Student: A tryptophan beside a phenylalanine marks this site on very short patch repair endonuclease, a bacterial DNA repair enzyme.

The target sequence is: MADKLTKAARSALMSRVKQRHTAPELLIRSLLHRAGFRFRLHSPKLPGRPDIIFPGRRKVVFVHGCFWHGHDCRRGKAPSSNKRFWQKKISGNRLRDEQTIGRLKELGWESFIVWECETKEAEIITGKLAQFLE

The starting minibinder, 63 residues long, is: QEFLSEEELESYASDLIEYAESTGFDLDEIEEFIDALREEFNENGMSEETFMDLVEEYFNIRQ

In silico complex, binder last:
Amino acid sequence: MADKLTKAARSALMSRVKQRHTAPELLIRSLLHRAGFRFRLHSPKLPGRPDIIFPGRRKVVFVHGCFWHGHDCRRGKAPSSNKRFWQKKISGNRLRDEQTIGRLKELGWESFIVWECETKEAEIITGKLAQFLE
Amino acid sequence: QEFLSEEELESYASDLIEYAESTGFDLDEIEEFIDALREEFNENGMSEETFMDLVEEYFNIRQ
Repeated sequence: MADKLTKAARSALMSRVKQRHTAPELLIRSLLHRAGFRFRLHSPKLPGRPDIIFPGRRKVVFVHGCFWHGHDCRRGKAPSSNKRFWQKKISGNRLRDEQTIGRLKELGWESFIVWECETKEAEIITGKLAQFLE
Repeated sequence: QEFLSEEELESYASDLIEYAESTGFDLDEIEEFIDALREEFNENGMSEETFMDLVEEYFNIRQ
């Protein structure tokens, strides 16, 4: 009995629903574009597959969901039940995040994390990003 | 790597609804997703790994 969905079956399932595409990544891209920054969206060579890449500056930006990456804020709190199940996944993500940032720094790349909750304050986060990118 | 029971699926779905309520997600949208999970579960069963893969894809956190 195969457990995993085929690629076609997964695509069919996901096409039936409106994905919770969070606007955070799209919003951050728009803010950076309007602020005049040039960036790329993909590099297969960089650890962690950063969401936004500035090759000429050797800088990357990650846009993280607060719950899924364990941000210390209201949106980062786990559900009240099944805490062991959810914390196992979140702890793995946090470990991977730490390792990824360390590997990027060893390669000469600086990283900035934008948290989902921070995207609600567009002017503030744009200022922080501009300062990071100097 | 075990298949979820129906009880486990519904318990995790309830957790996702609680999360959505507390963070301001559109509840109708997440309920559509949960219904799709139920349909797949009822038809083919679902492992914990597959469940989490779909949840991560839905919330766009799989990188």

How does the binder meet that tryptophan?

Tutor: It surrounds target W86 with D15 and L16 from its first helix and F51 from its third. Its second and third helices also cover target L5, L13, M14 and V17. All the structures and binding outcomes we discuss are computed rather than measured.

Student: Binder Y58, in helix 3, rests against target M14 and V17. What does Y58V do?

Tutor: Predicted binding is about the same, so the starting design remains the incumbent, our best so far. Valine keeps the contact with M14 but loses V17, suggesting that the tyrosine's reach is dispensable.

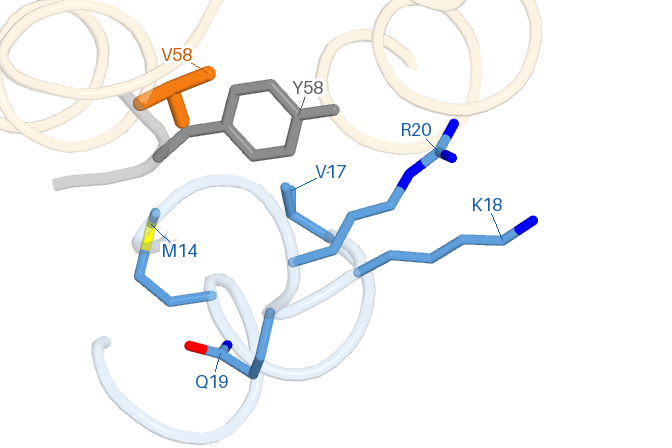
Y58V, with the old side chain gray, the new one orange, and target residues including M14 and V17 blue. Only one of the repeated predictions is pictured each time, with dashes for its possible hydrogen bonds; the description keeps to bonds found in a majority of the models.

Student: In helix 2, binder E29 just grazes target K18. What about E29N?

Tutor: That mutation is expected to hurt badly, and it is dropped. The variant cannot be placed reliably on the target, and the faint original contact doesn't explain so large an effect.

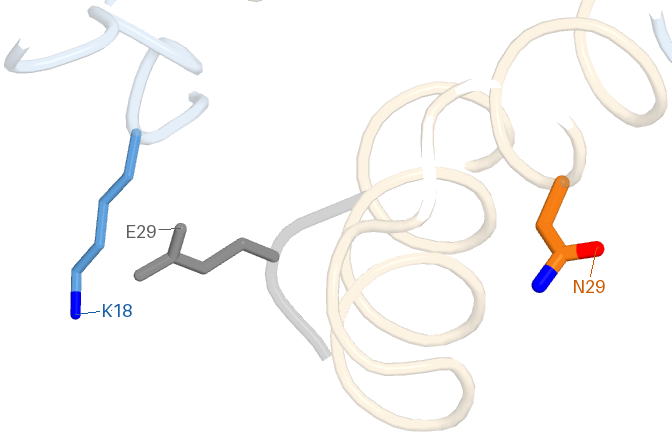
E29N laid onto the earlier design's pose, beside target K18.

Student: Binder N60, in helix 3, has no consistent partner on the target. How does N60V fare?

Tutor: It is expected neither to help nor to hurt, so the incumbent stays. Valine finds no regular partner either, which probably leaves its hydrophobic surface unused.

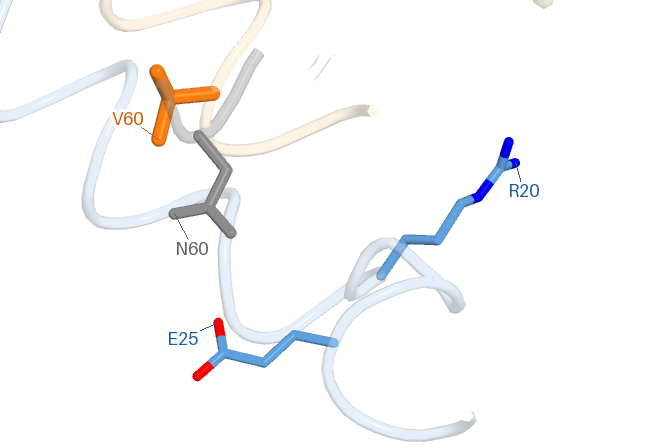
N60V with target R20 and E25.

Student: E48D shortens a helix 3 side chain that lies against target F85. What happens?

Tutor: The modelled interface is about as good as before, and glutamate stays. Aspartate only brushes F85, so close packing from this position seems to add little.

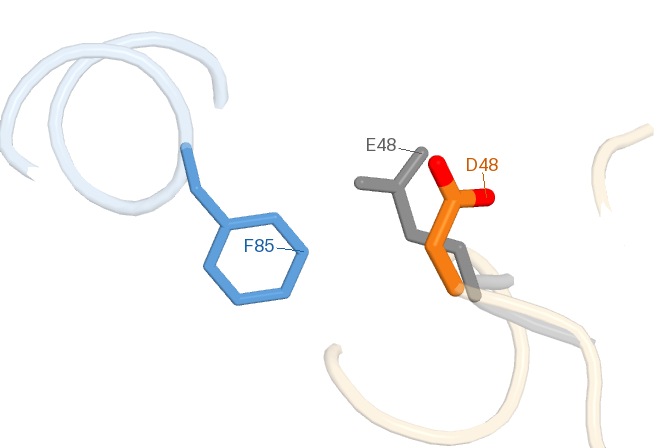
E48D beside target F85.

Student: Binder Y19, in helix 1, contacts target F67. What comes of Y19W?

Tutor: This design is a better predicted binder and becomes the incumbent. Tryptophan retains the F67 contact, reaches target R75 and hydrogen-bonds to its backbone, while binder L16 also meets F67. The larger ring plausibly covers this patch more fully while offering a hydrogen-bond donor.

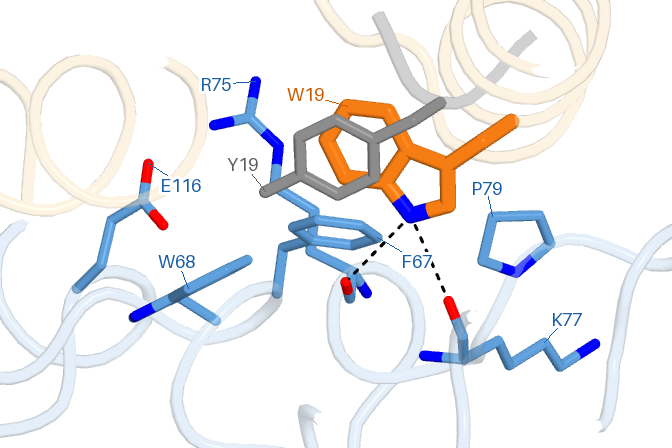
Y19W among target F67, W68, R75 and K77.

Student: With W19 in place, what does A36L do? That helix 2 alanine touches target L13.

Tutor: Predicted binding hardly moves, and alanine stays. Leucine contacts both target L13 and R16, but binder E40 loses its contact with L13, so gains and losses may cancel.

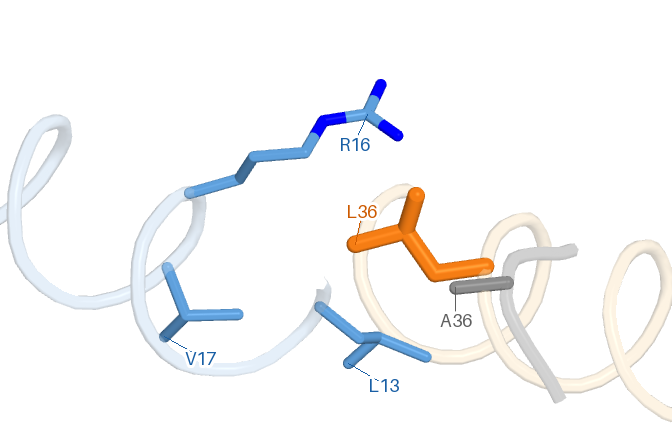
A36L with target L13, R16 and V17.

Student: Binder E39, on the same helix, forms a salt bridge with target R16. What if E39R reverses its charge?

Tutor: The complex is predicted to be about as stable, and the mutation is not kept. Positive charges now sit close together in place of the bridge. The contacts don't explain this tolerance, though flexible side chains and water can soften repulsion.

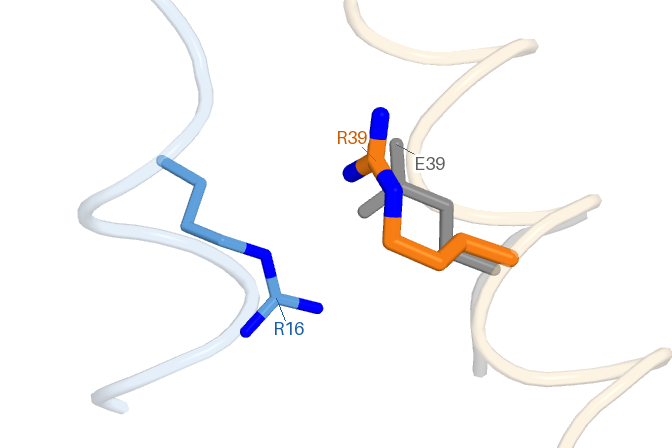
E39R beside target R16.

Student: Binder E32, also in helix 2, pairs with the charge of target R20. How does E32Q compare?

Tutor: It is a comparable predicted binder, leaving the incumbent in place. Glutamine hydrogen-bonds to the backbone of target K18, which may compensate for the lost salt bridge.

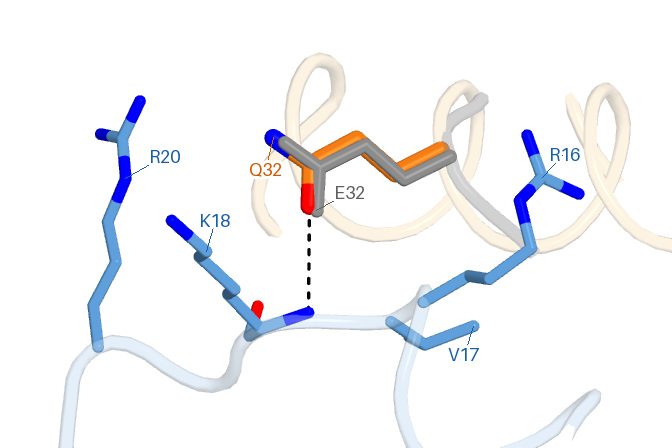
E32Q with target R16, V17, K18 and R20.

Student: In this incumbent, binder E29 hydrogen-bonds to target H21. What does E29P do?

Tutor: It makes little predicted difference, so glutamate stays. Proline gives up that bond and only skims target V17. It may be tolerated because it sits near the start of helix 2, where its ring disturbs a helix least.

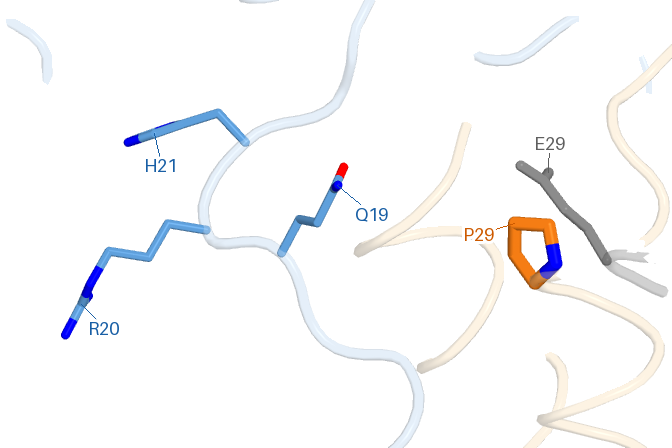
E29P near target Q19, R20 and H21.

Student: Binder E18, in helix 1, makes glancing contact with target S80. And E18R?

Tutor: The modelled interface neither improves nor deteriorates, and the incumbent holds. Arginine hydrogen-bonds to target S81, but such a bond may do little more than replace one with water.

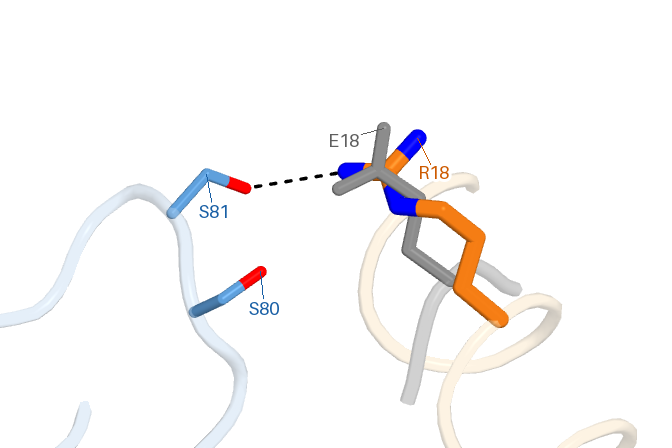
E18R beside target S80 and S81.

Student: Binder F59, in helix 3, sits against target F67 and W68. What follows from F59A?

Tutor: It is predicted to destabilize the complex severely, so phenylalanine stays. Alanine still touches W68 but misses F67. Binder L16 also loses F67, and binder W19 no longer lies against target R75. The phenyl ring probably supports a whole cluster of interlocking side chains.

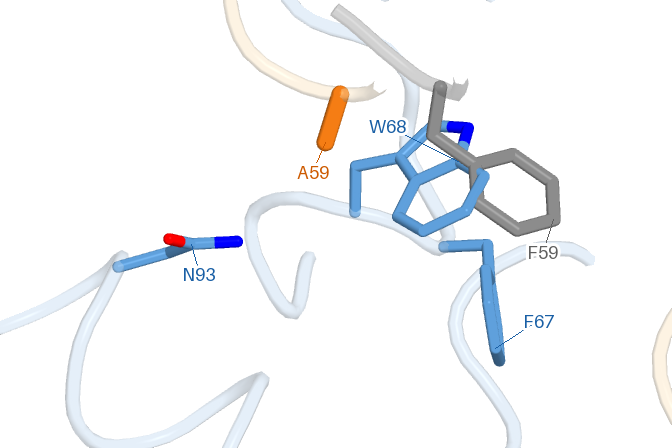
F59A with target F67, W68 and N93.

Student: Binder E40, in helix 2, leans on target L5 and L13. What about E40M?

Tutor: No real change in binding is expected, and it is not carried forward. Methionine contacts target A9 and L13, apparently exchanging one nonpolar contact for another.

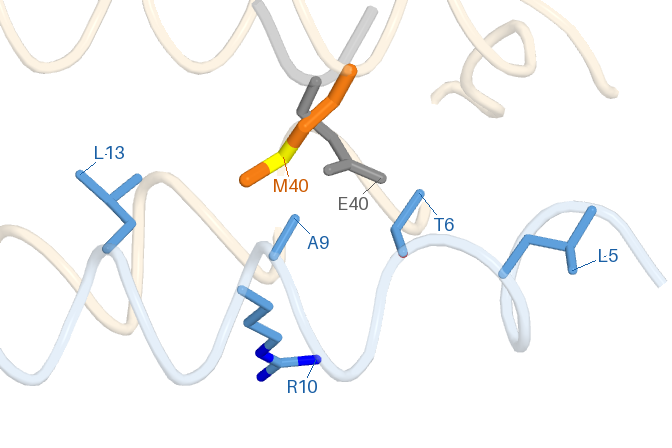
E40M among target L5, A9 and L13.

Student: Binder Y58 still lies against target M14 and V17. How does Y58L fare?

Tutor: The modelled interface improves, making this the incumbent. Leucine itself only grazes M14, while binder D26 gains contact with target R20, and binder I61 with target P24. Its neighbours may settle differently, but smaller size alone is no explanation, since valine gives no gain in the starting design.

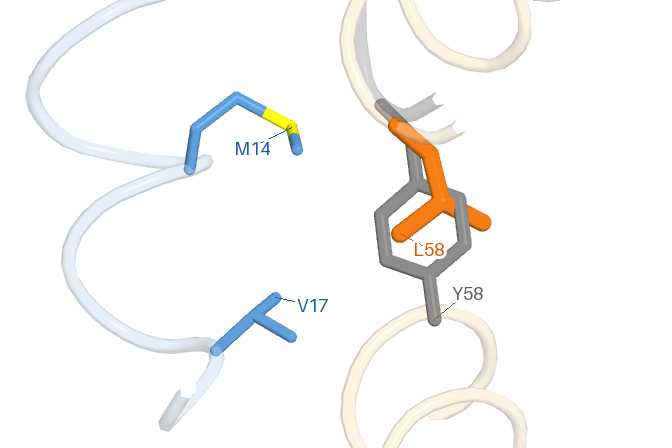
Y58L beside target M14 and V17.

Student: Binder M52, in helix 3, touches target W68, F85, W86 and K89. Binder I61, in the tail beyond it, touches target P24, V63 and H64. What does M52F/I61R do?

Tutor: Together they are predicted to improve binding, and both join W19 and L58 in the incumbent. Phenylalanine nestles against target F85, W86 and K89. Arginine lies along target M14, V17 and Q19, hydrogen-bonding to the backbones of M14 and V17. Aromatic packing and bonds to backbone carbonyls could each contribute, but neither mutation appears alone, so the credit cannot be divided.

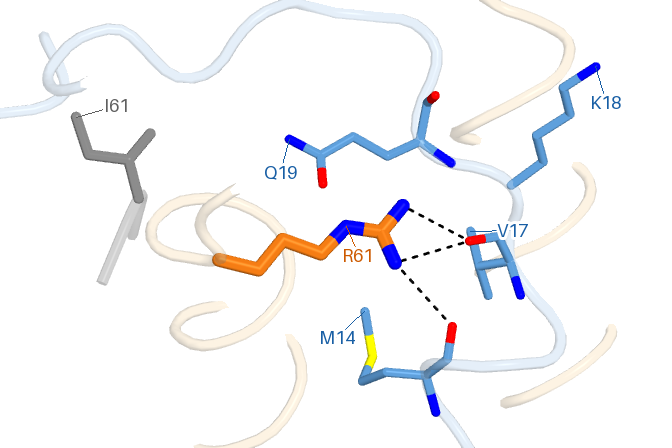
I61R with target M14, V17, K18 and Q19, the old binder laid onto the new pose.

Student: Binder L54, midway along helix 3, contacts target L5, R10 and L13. What is the effect of L54P?

Tutor: This design is a far poorer predicted binder and is set aside. Proline keeps L5 and L13 but loses R10, and the binder shifts, giving up contacts with target R20 and H21. Lacking a backbone amide hydrogen, proline probably distorts the middle of the helix.

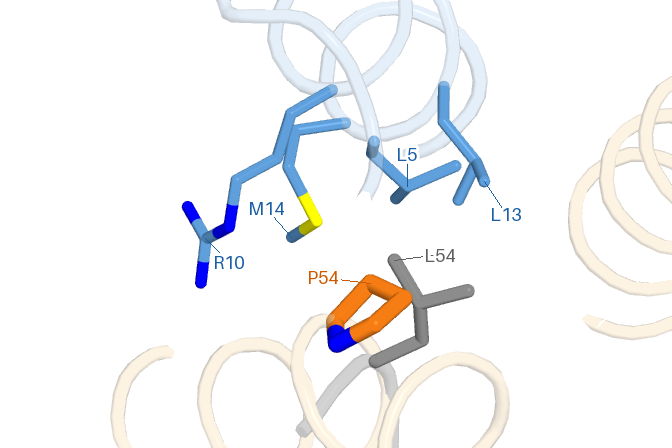
L54P among target L5, R10, L13 and M14.

Student: Binder E49, early in helix 3, makes no persistent target contact. Does E49D matter?

Tutor: Predicted binding is essentially unchanged, and so is the incumbent. Aspartate also lacks a regular partner and carries the same charge, so the target likely sees little difference.

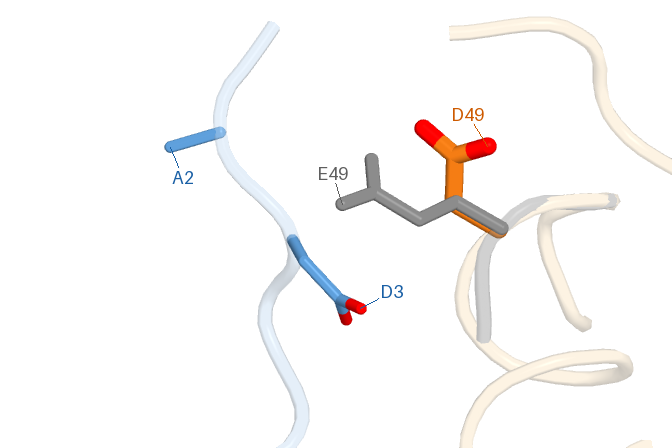
E49D near target A2 and D3.

Student: Binder E29 now rests on target Q19 and hydrogen-bonds to the backbones of R20 and H21. What about E29D?

Tutor: It is predicted to impair binding, so glutamate stays. Aspartate instead touches target V17 and bonds to the backbones of K18 and Q19, while binder F25, D26 and D28 lose their packing against target H21 or R20. A shorter polar side chain may draw this region into a less favorable arrangement. That could fit asparagine's large penalty and proline's neutrality too, though each arises in a different incumbent.

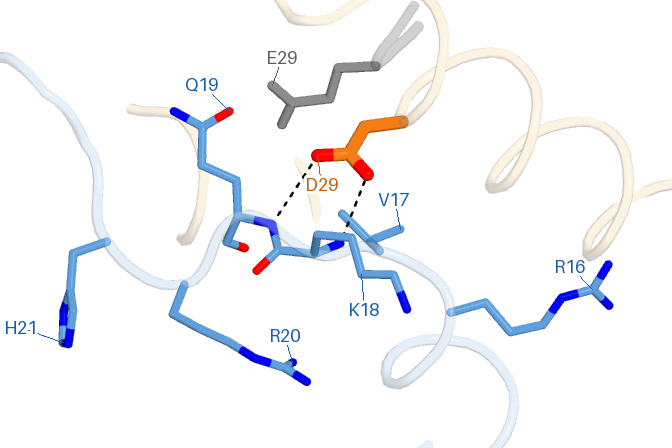
E29D with target V17, K18, Q19, R20 and H21.

Student: Which design comes out best overall?

Tutor: The one carrying Y19W/M52F/Y58L/I61R, a far better predicted binder than the start, with a confidently modelled interface.

Its sequence is: QEFLSEEELESYASDLIEWAESTGFDLDEIEEFIDALREEFNENGMSEETFFDLVEELFNRRQ

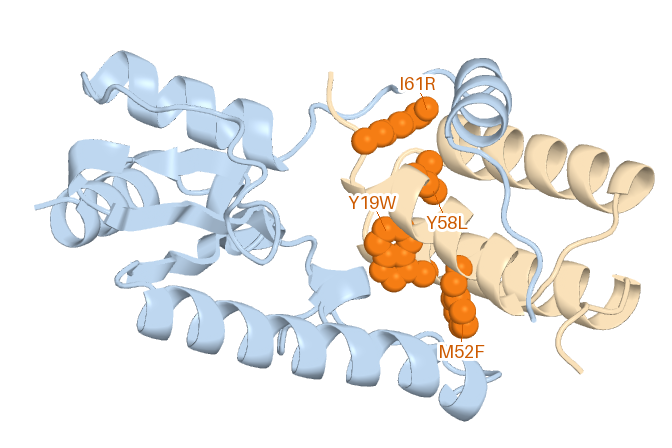
The final complex, with the target pale blue, the binder pale orange, and side chains that differ from the start as orange spheres.

Student: So what does this target want from a binder?

Tutor: The predictions favor large aromatic side chains around target F67 and W68, with tryptophan at binder position 19 and phenylalanine at 59. They favor leucine at 58, beside target M14, and at 54, against target L5 and L13. As a pair, they favor phenylalanine at 52 on target F85 and W86 and arginine at 61 bonding to the target backbone. Binder D15 and F51 also meet target W86 in both the starting and final designs, though no mutation tests them.

The substitutions at binder positions 18, 32, 36, 39, 40, 48, 49 and 60 make little predicted difference, even where they reverse a charge. The predictions favor keeping glutamate at 29 and avoiding asparagine or aspartate there, alanine at 59, and proline in the middle of helix 3.